Engineer: The target is Cupin 2 conserved barrel domain protein, from Actinomycetota.

Target sequence: MKRVHRTDVKAEIVREPGAKETTHRKLIDTPDGADRFVLTEFEVSPNGSTPPHFHEWEHEIYVLEGSMGLVLPDQGRTEEVGPGEAIFIPRGEPHGFVTGPGQTCRFLVVAPCERPPVRNVFLSEDPYEYTQMPEYTSLLESK

Starting minibinder: MDLKFYLNGNQYLTATSEPFTVDGKEYVVARYHDLDEPDTEENAEYFLLQRVGDEWWVITDAI

The two are predicted to dock like this:
Amino acid sequence: MKRVHRTDVKAEIVREPGAKETTHRKLIDTPDGADRFVLTEFEVSPNGSTPPHFHEWEHEIYVLEGSMGLVLPDQGRTEEVGPGEAIFIPRGEPHGFVTGPGQTCRFLVVAPCERPPVRNVFLSEDPYEYTQMPEYTSLLESK
Amino acid sequence: MDLKFYLNGNQYLTATSEPFTVDGKEYVVARYHDLDEPDTEENAEYFLLQRVGDEWWVITDAI
């Protein structure tokens, strides 16, 4: 069995194109013998963001502390989420996270051990489409 | 190779090489750019992209 305190697990910078001020701690992972699911703690620090993306697995999220904006491109809105909330994001549903000045959010994510590549919502090879796409920070202020 | 991937008006990626194939899957390594940040070798970020259908998808350990 494994029992670990979060502060004994190294915080690592989240590596995804466009991610800012986001770290994670891999609390339970495949090196521990996990063979179906992993447990990761995320922290989005002030002025943090991830670009909206989707992928072929769901998110099961539990918010521990603070608050953040959950960006929902298919709904054209951003929803504030806070402590004690459980959030389910179906596979294939676009989503992102954002925080403002002085805003931090810490949350748990359960995910499968094997994770295929993700699709960034705004990623385009067409410079013509790119010039017509809104900055995803504008989604923070949409209705 | 002039392959570029735009995220928004300030953020994009540029391919560092021709796409390559491993076990029937096509990949490219791309350098990340943010116009609001210094573009130096010390700050260089690289990402692996995989071809999925007619699109490019990001290989990441972010969940």

Analyst: Every structure and every effect on binding here is computed, not measured.

Engineer: Step 1 pairs N8Y with E45Y. What happens?

Analyst: Binder N8 grazes target Y130, and E45 forms a salt bridge with target R15. The pair is predicted to destabilize the complex, and no reliable binding mode emerges. Losing the charge pair may matter, but the mutations can't be separated.

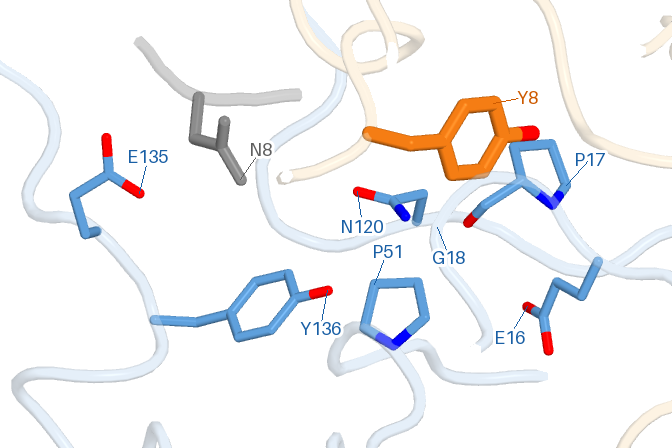
N8Y overlaid on the earlier pose near target P17, N120 and Y136, with the old side chain gray, the new one orange and target residues blue. These views use one predicted model apiece and draw its polar contacts as dashes; the text counts only contacts that most of the models share.

Engineer: And F5Y, in the binder's first strand?

Analyst: F5 rests against target L123 and E125. The mutation is predicted to be tolerated, without improving on the start. Tyrosine keeps both contacts, probably because the ring does the work.

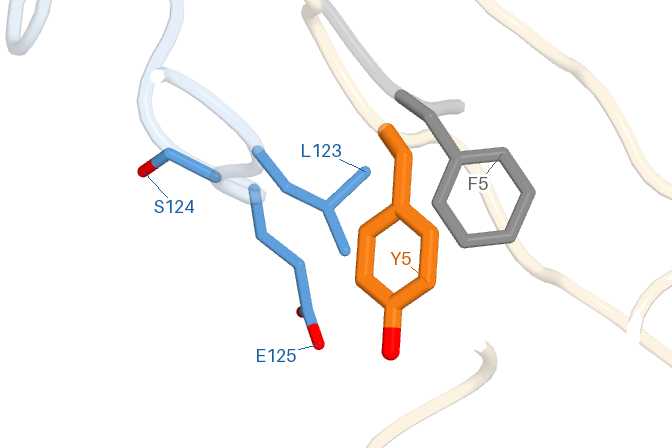
F5Y beside target L123, S124 and E125.

Engineer: What about I59E?

Analyst: This binder loop residue leans on target P117, and the mutation is predicted to be damaging. Glutamate hardly reaches the proline, whose nonpolar ring is likely a poor neighbor for a charge.

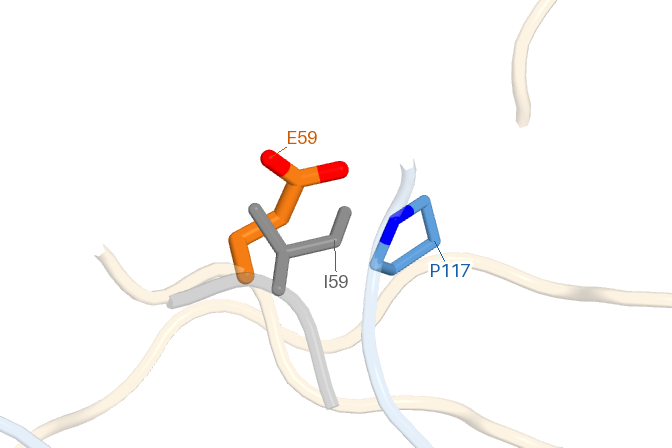
I59E beside target P117.

Engineer: Suppose that position takes I59V instead?

Analyst: Trimming the isoleucine that meets target P117 is predicted to make little difference, so the start remains the running best. Valine also only brushes the proline, suggesting that glutamate's trouble is its polarity more than the lost contact.

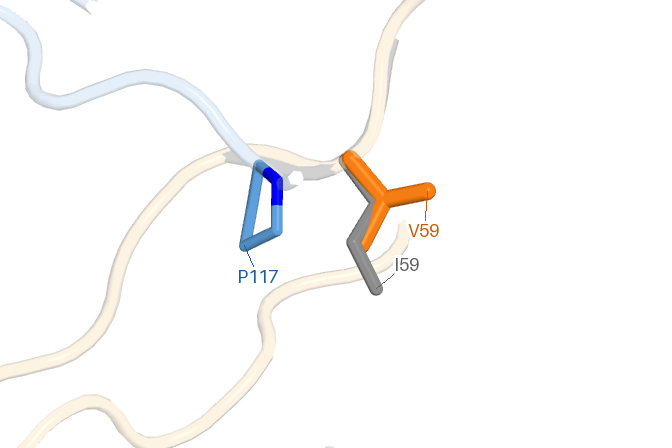
I59V beside target P117.

Engineer: Step 5 combines W57Y and V58A in the sixth strand.

Analyst: Binder W57 lies against target F54, P117, V118 and R119. V58 touches target P17 and pairs its backbone with V118. Together the mutations are predicted to destabilize the complex, leaving its arrangement uncertain. Both shrink the side chain, plausibly removing too much nonpolar surface.

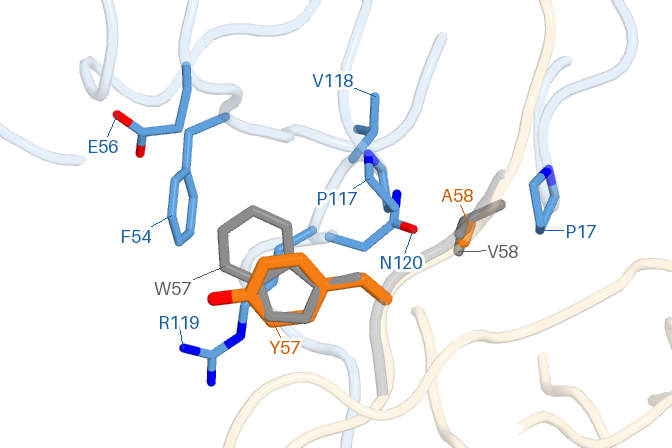
W57Y and V58A near target P17, F54, P117, V118 and R119.

Engineer: How do L3Q and Y6F fare?

Analyst: Binder L3 skims target E125, while Y6 contacts E125 and P127 and shares a backbone hydrogen bond with S124. The combination is predicted to be damaging. Q3 has no lasting contact, and F6 keeps only the backbone bond. The hydroxyl may help seat the ring, though L3Q could also be responsible.

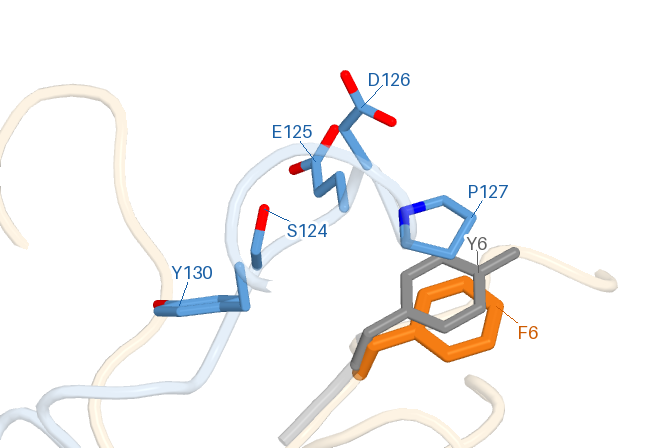
Y6F near target S124, E125 and P127.

Engineer: Step 7 is L13F with D61L.

Analyst: Binder L13 sits against target P17, and D61 forms salt bridges with target K26 and R115. These mutations are predicted to destabilize the complex severely, and the binder has no dependable placement. Leucine can't pair with those positive charges, and phenylalanine might crowd the proline.

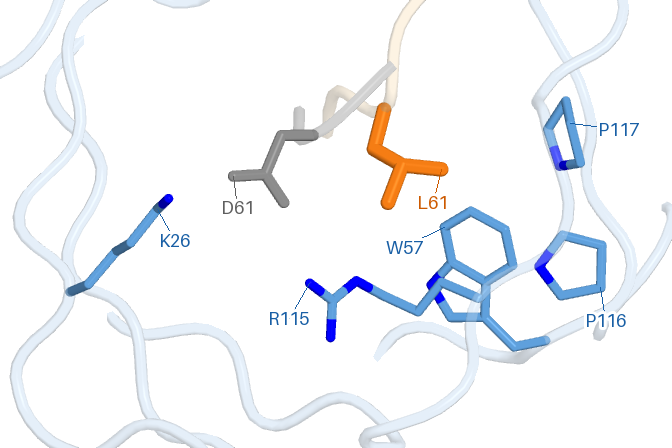
D61L near target K26 and R115.

Engineer: What about N8L plus F47E?

Analyst: Binder N8 lightly touches target Y130, and F47 covers target R15, E16 and P17. The pair is predicted to be highly damaging, with no trustworthy pose. Trading a ring for a negative charge beside E16 is a plausible cause, though N8L may contribute.

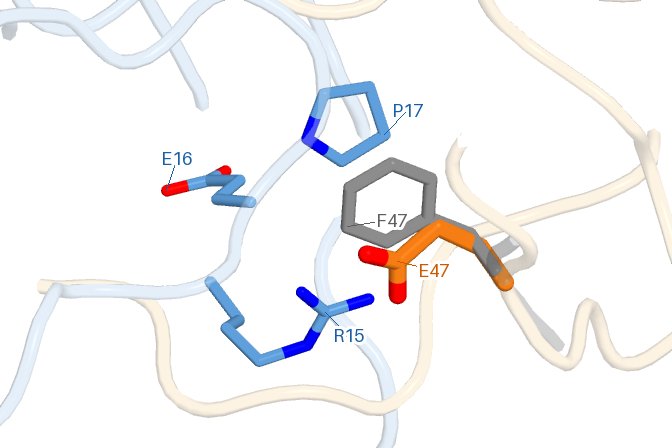
F47E overlaid on the earlier pose, beside target R15, E16 and P17.

Engineer: Step 9 joins Y32F and D61M.

Analyst: Binder Y32 contacts target P17 and G18, and D61 has its salt bridges to K26 and R115. The mutations are predicted to destabilize the complex, and the docking becomes uncertain. Methionine, like leucine, lacks the charge those bridges need.

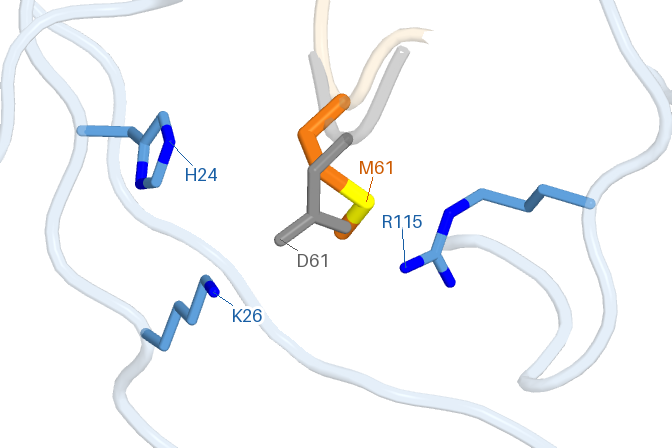
D61M near target H24, K26 and R115.

Engineer: And Y32F alone?

Analyst: Taking the hydroxyl off the ring that meets target P17 and G18 is predicted to be tolerated, though it isn't kept. Phenylalanine holds both contacts, which points to D61M as the likelier problem in the previous step.

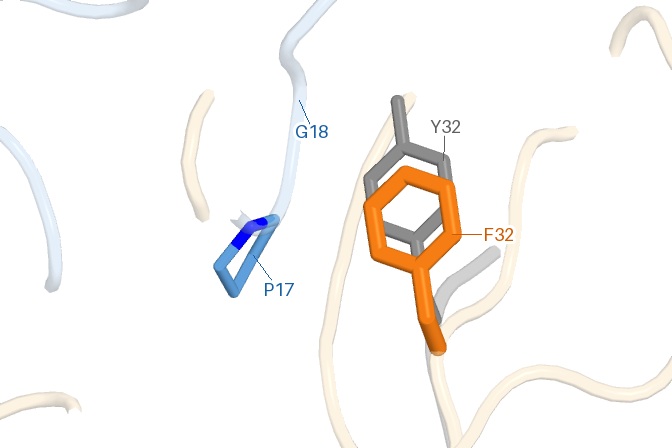
Y32F beside target P17 and G18.

Engineer: Step 11 makes V58I and A62G.

Analyst: Binder V58 meets target P17 and bonds to the V118 backbone, while A62 brushes target V14, R15, E16 and F42. The pair is predicted to stabilize the complex and becomes the running best. Both positions keep their contacts. Binder D61 gains a backbone hydrogen bond with target R15, and Y32 bonds to the G18 backbone, though binder D34 loses its salt bridge to K20. Isoleucine may fill space better, or glycine may let the tail settle.

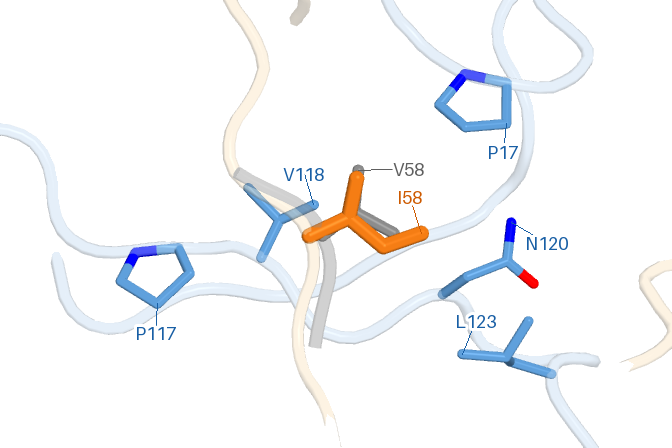
V58I near target P17, V118, N120 and L123.

Engineer: On that design, what do Y6L and E45R do?

Analyst: Binder Y6 lies along target S124, E125 and P127, and E45 now only grazes target R15. The mutations are predicted to be damaging. The binder shifts, L6 loses steady contact, R45 just reaches target I13 and V14, and binder L7 and L13 leave P17. The missing ring or a positive charge near R15 could be the cause.

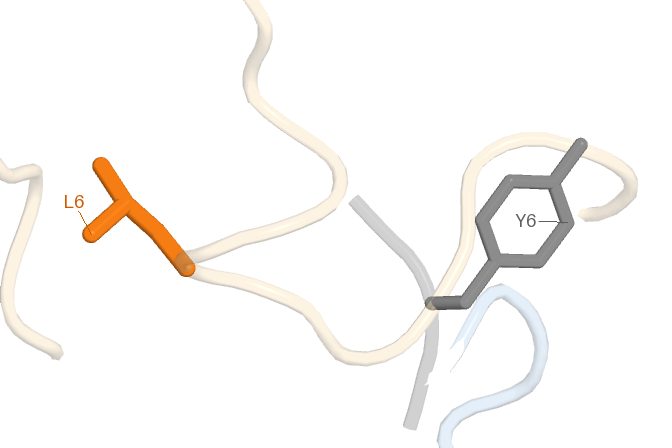
Y6L with the old binder overlaid on the new pose, and no target residue near enough to draw.

Engineer: Step 13 is G9E, in a binder loop.

Analyst: G9 makes only faint contact with target P127 and Y130. Glutamate here is predicted to be advantageous and joins the running best. It lies against target Y128 and hydrogen bonds to Y130, so its length and polar tip seem to reach partners that glycine scarcely uses.

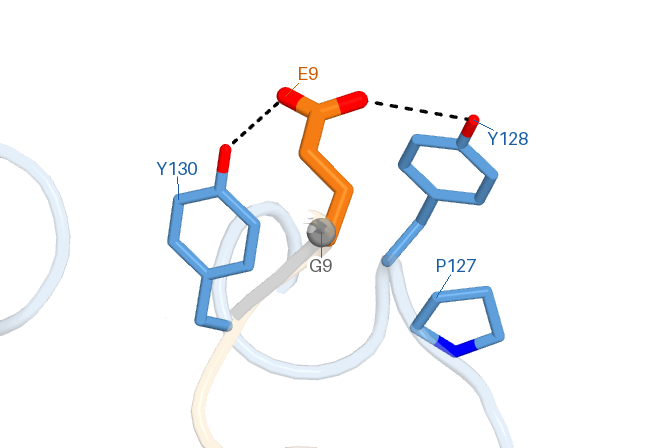
G9E near target P127, Y128 and Y130.

Engineer: What about I58T with G62A?

Analyst: Binder I58 now touches target P17 and L123 and pairs with the V118 backbone, while G62 skims target V14, R15, E16 and F42. A large destabilization of the complex is predicted. T58 gains a hydrogen bond to target N120 but loses L123, and A62 contacts E16. Binder F5 also lets go of L123, and Y6 of S124. A polar group may suit this nonpolar patch poorly, but restoring alanine could share the blame.

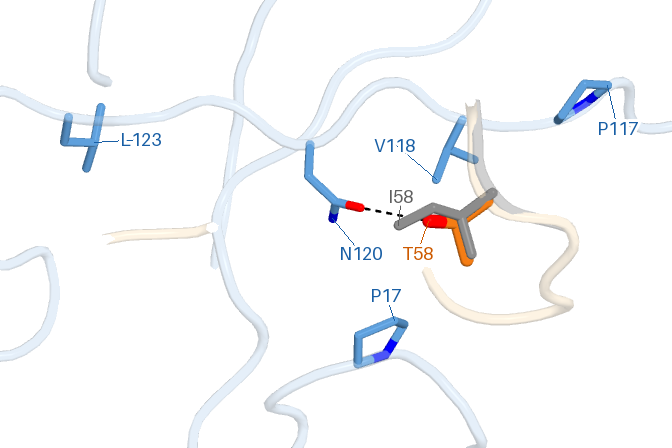
I58T near target P17, V118, N120 and L123.

Engineer: Step 15 takes D61L by itself.

Analyst: Binder D61 now nestles against target R15 and H24, hydrogen bonding to H24 and the R15 backbone. The mutation is predicted to be severely damaging, and no credible pose remains. Leucine's side chain can't hydrogen bond, so this site apparently needs the polar group.

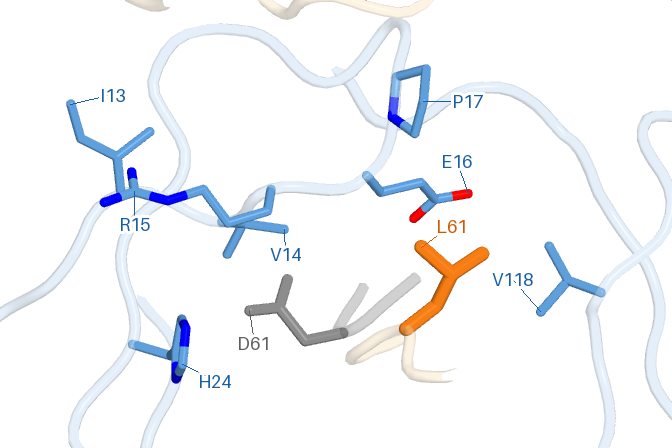
D61L near target R15, E16 and H24.

Engineer: And A15P with I59F?

Analyst: Binder A15, in the second strand, has no stable target contact, and I59 touches target P117. The pair is predicted to stabilize the complex, and both are kept. P15 still makes no lasting contact, while F59 spans target P116 and P117. Aromatic rings stack well on prolines, a likely explanation, although A15P could act indirectly.

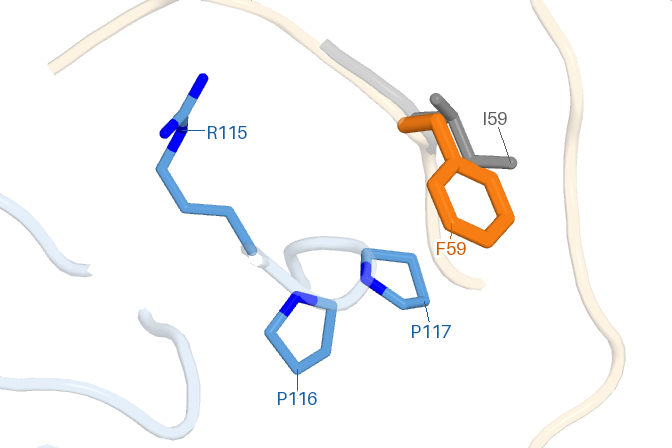
I59F beside target R115, P116 and P117.

Engineer: Which design is best overall?

Analyst: That one, carrying G9E, A15P, V58I, I59F and A62G. It is predicted to bind far better than the start, with a confidently modelled interface.

Final sequence: MDLKFYLNENQYLTPTSEPFTVDGKEYVVARYHDLDEPDTEENAEYFLLQRVGDEWWIFTDGI

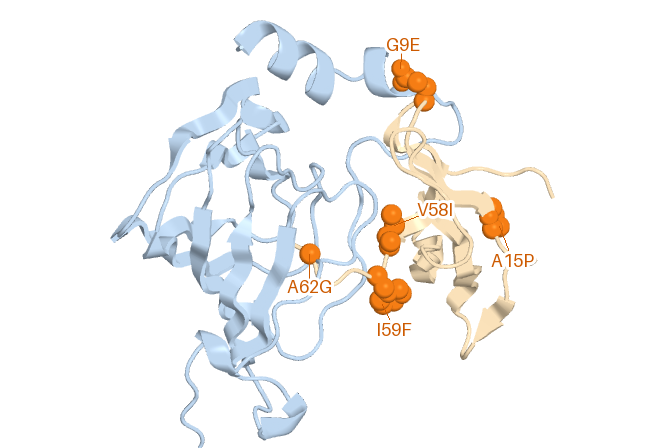
The final complex, with the target pale blue, the binder pale orange and the changed side chains as orange spheres.

Engineer: So what does this target want from a binder?

Analyst: The predictions favor nonpolar cover for target P17, from binder L7, L13, Y32, F47 and I58, and large rings at binder 57 and 59 against target P116 to R119. Binder I58 and Y6 add backbone bonds to target V118 and S124, and an aromatic at binder 5 meets L123. Binder I63, never varied, sits among target F42, F97, F107 and V109. Polar side chains belong at binder 61, where aspartate meets target R15 and H24, and at 9, where glutamate reaches Y130.

Avoid a hydrophobic residue at binder 61 or glutamate at 59. With less certainty, since those mutations came in pairs, avoid shrinking 57, making 58 small or polar, charging 47, or replacing Y6, N8 or E45.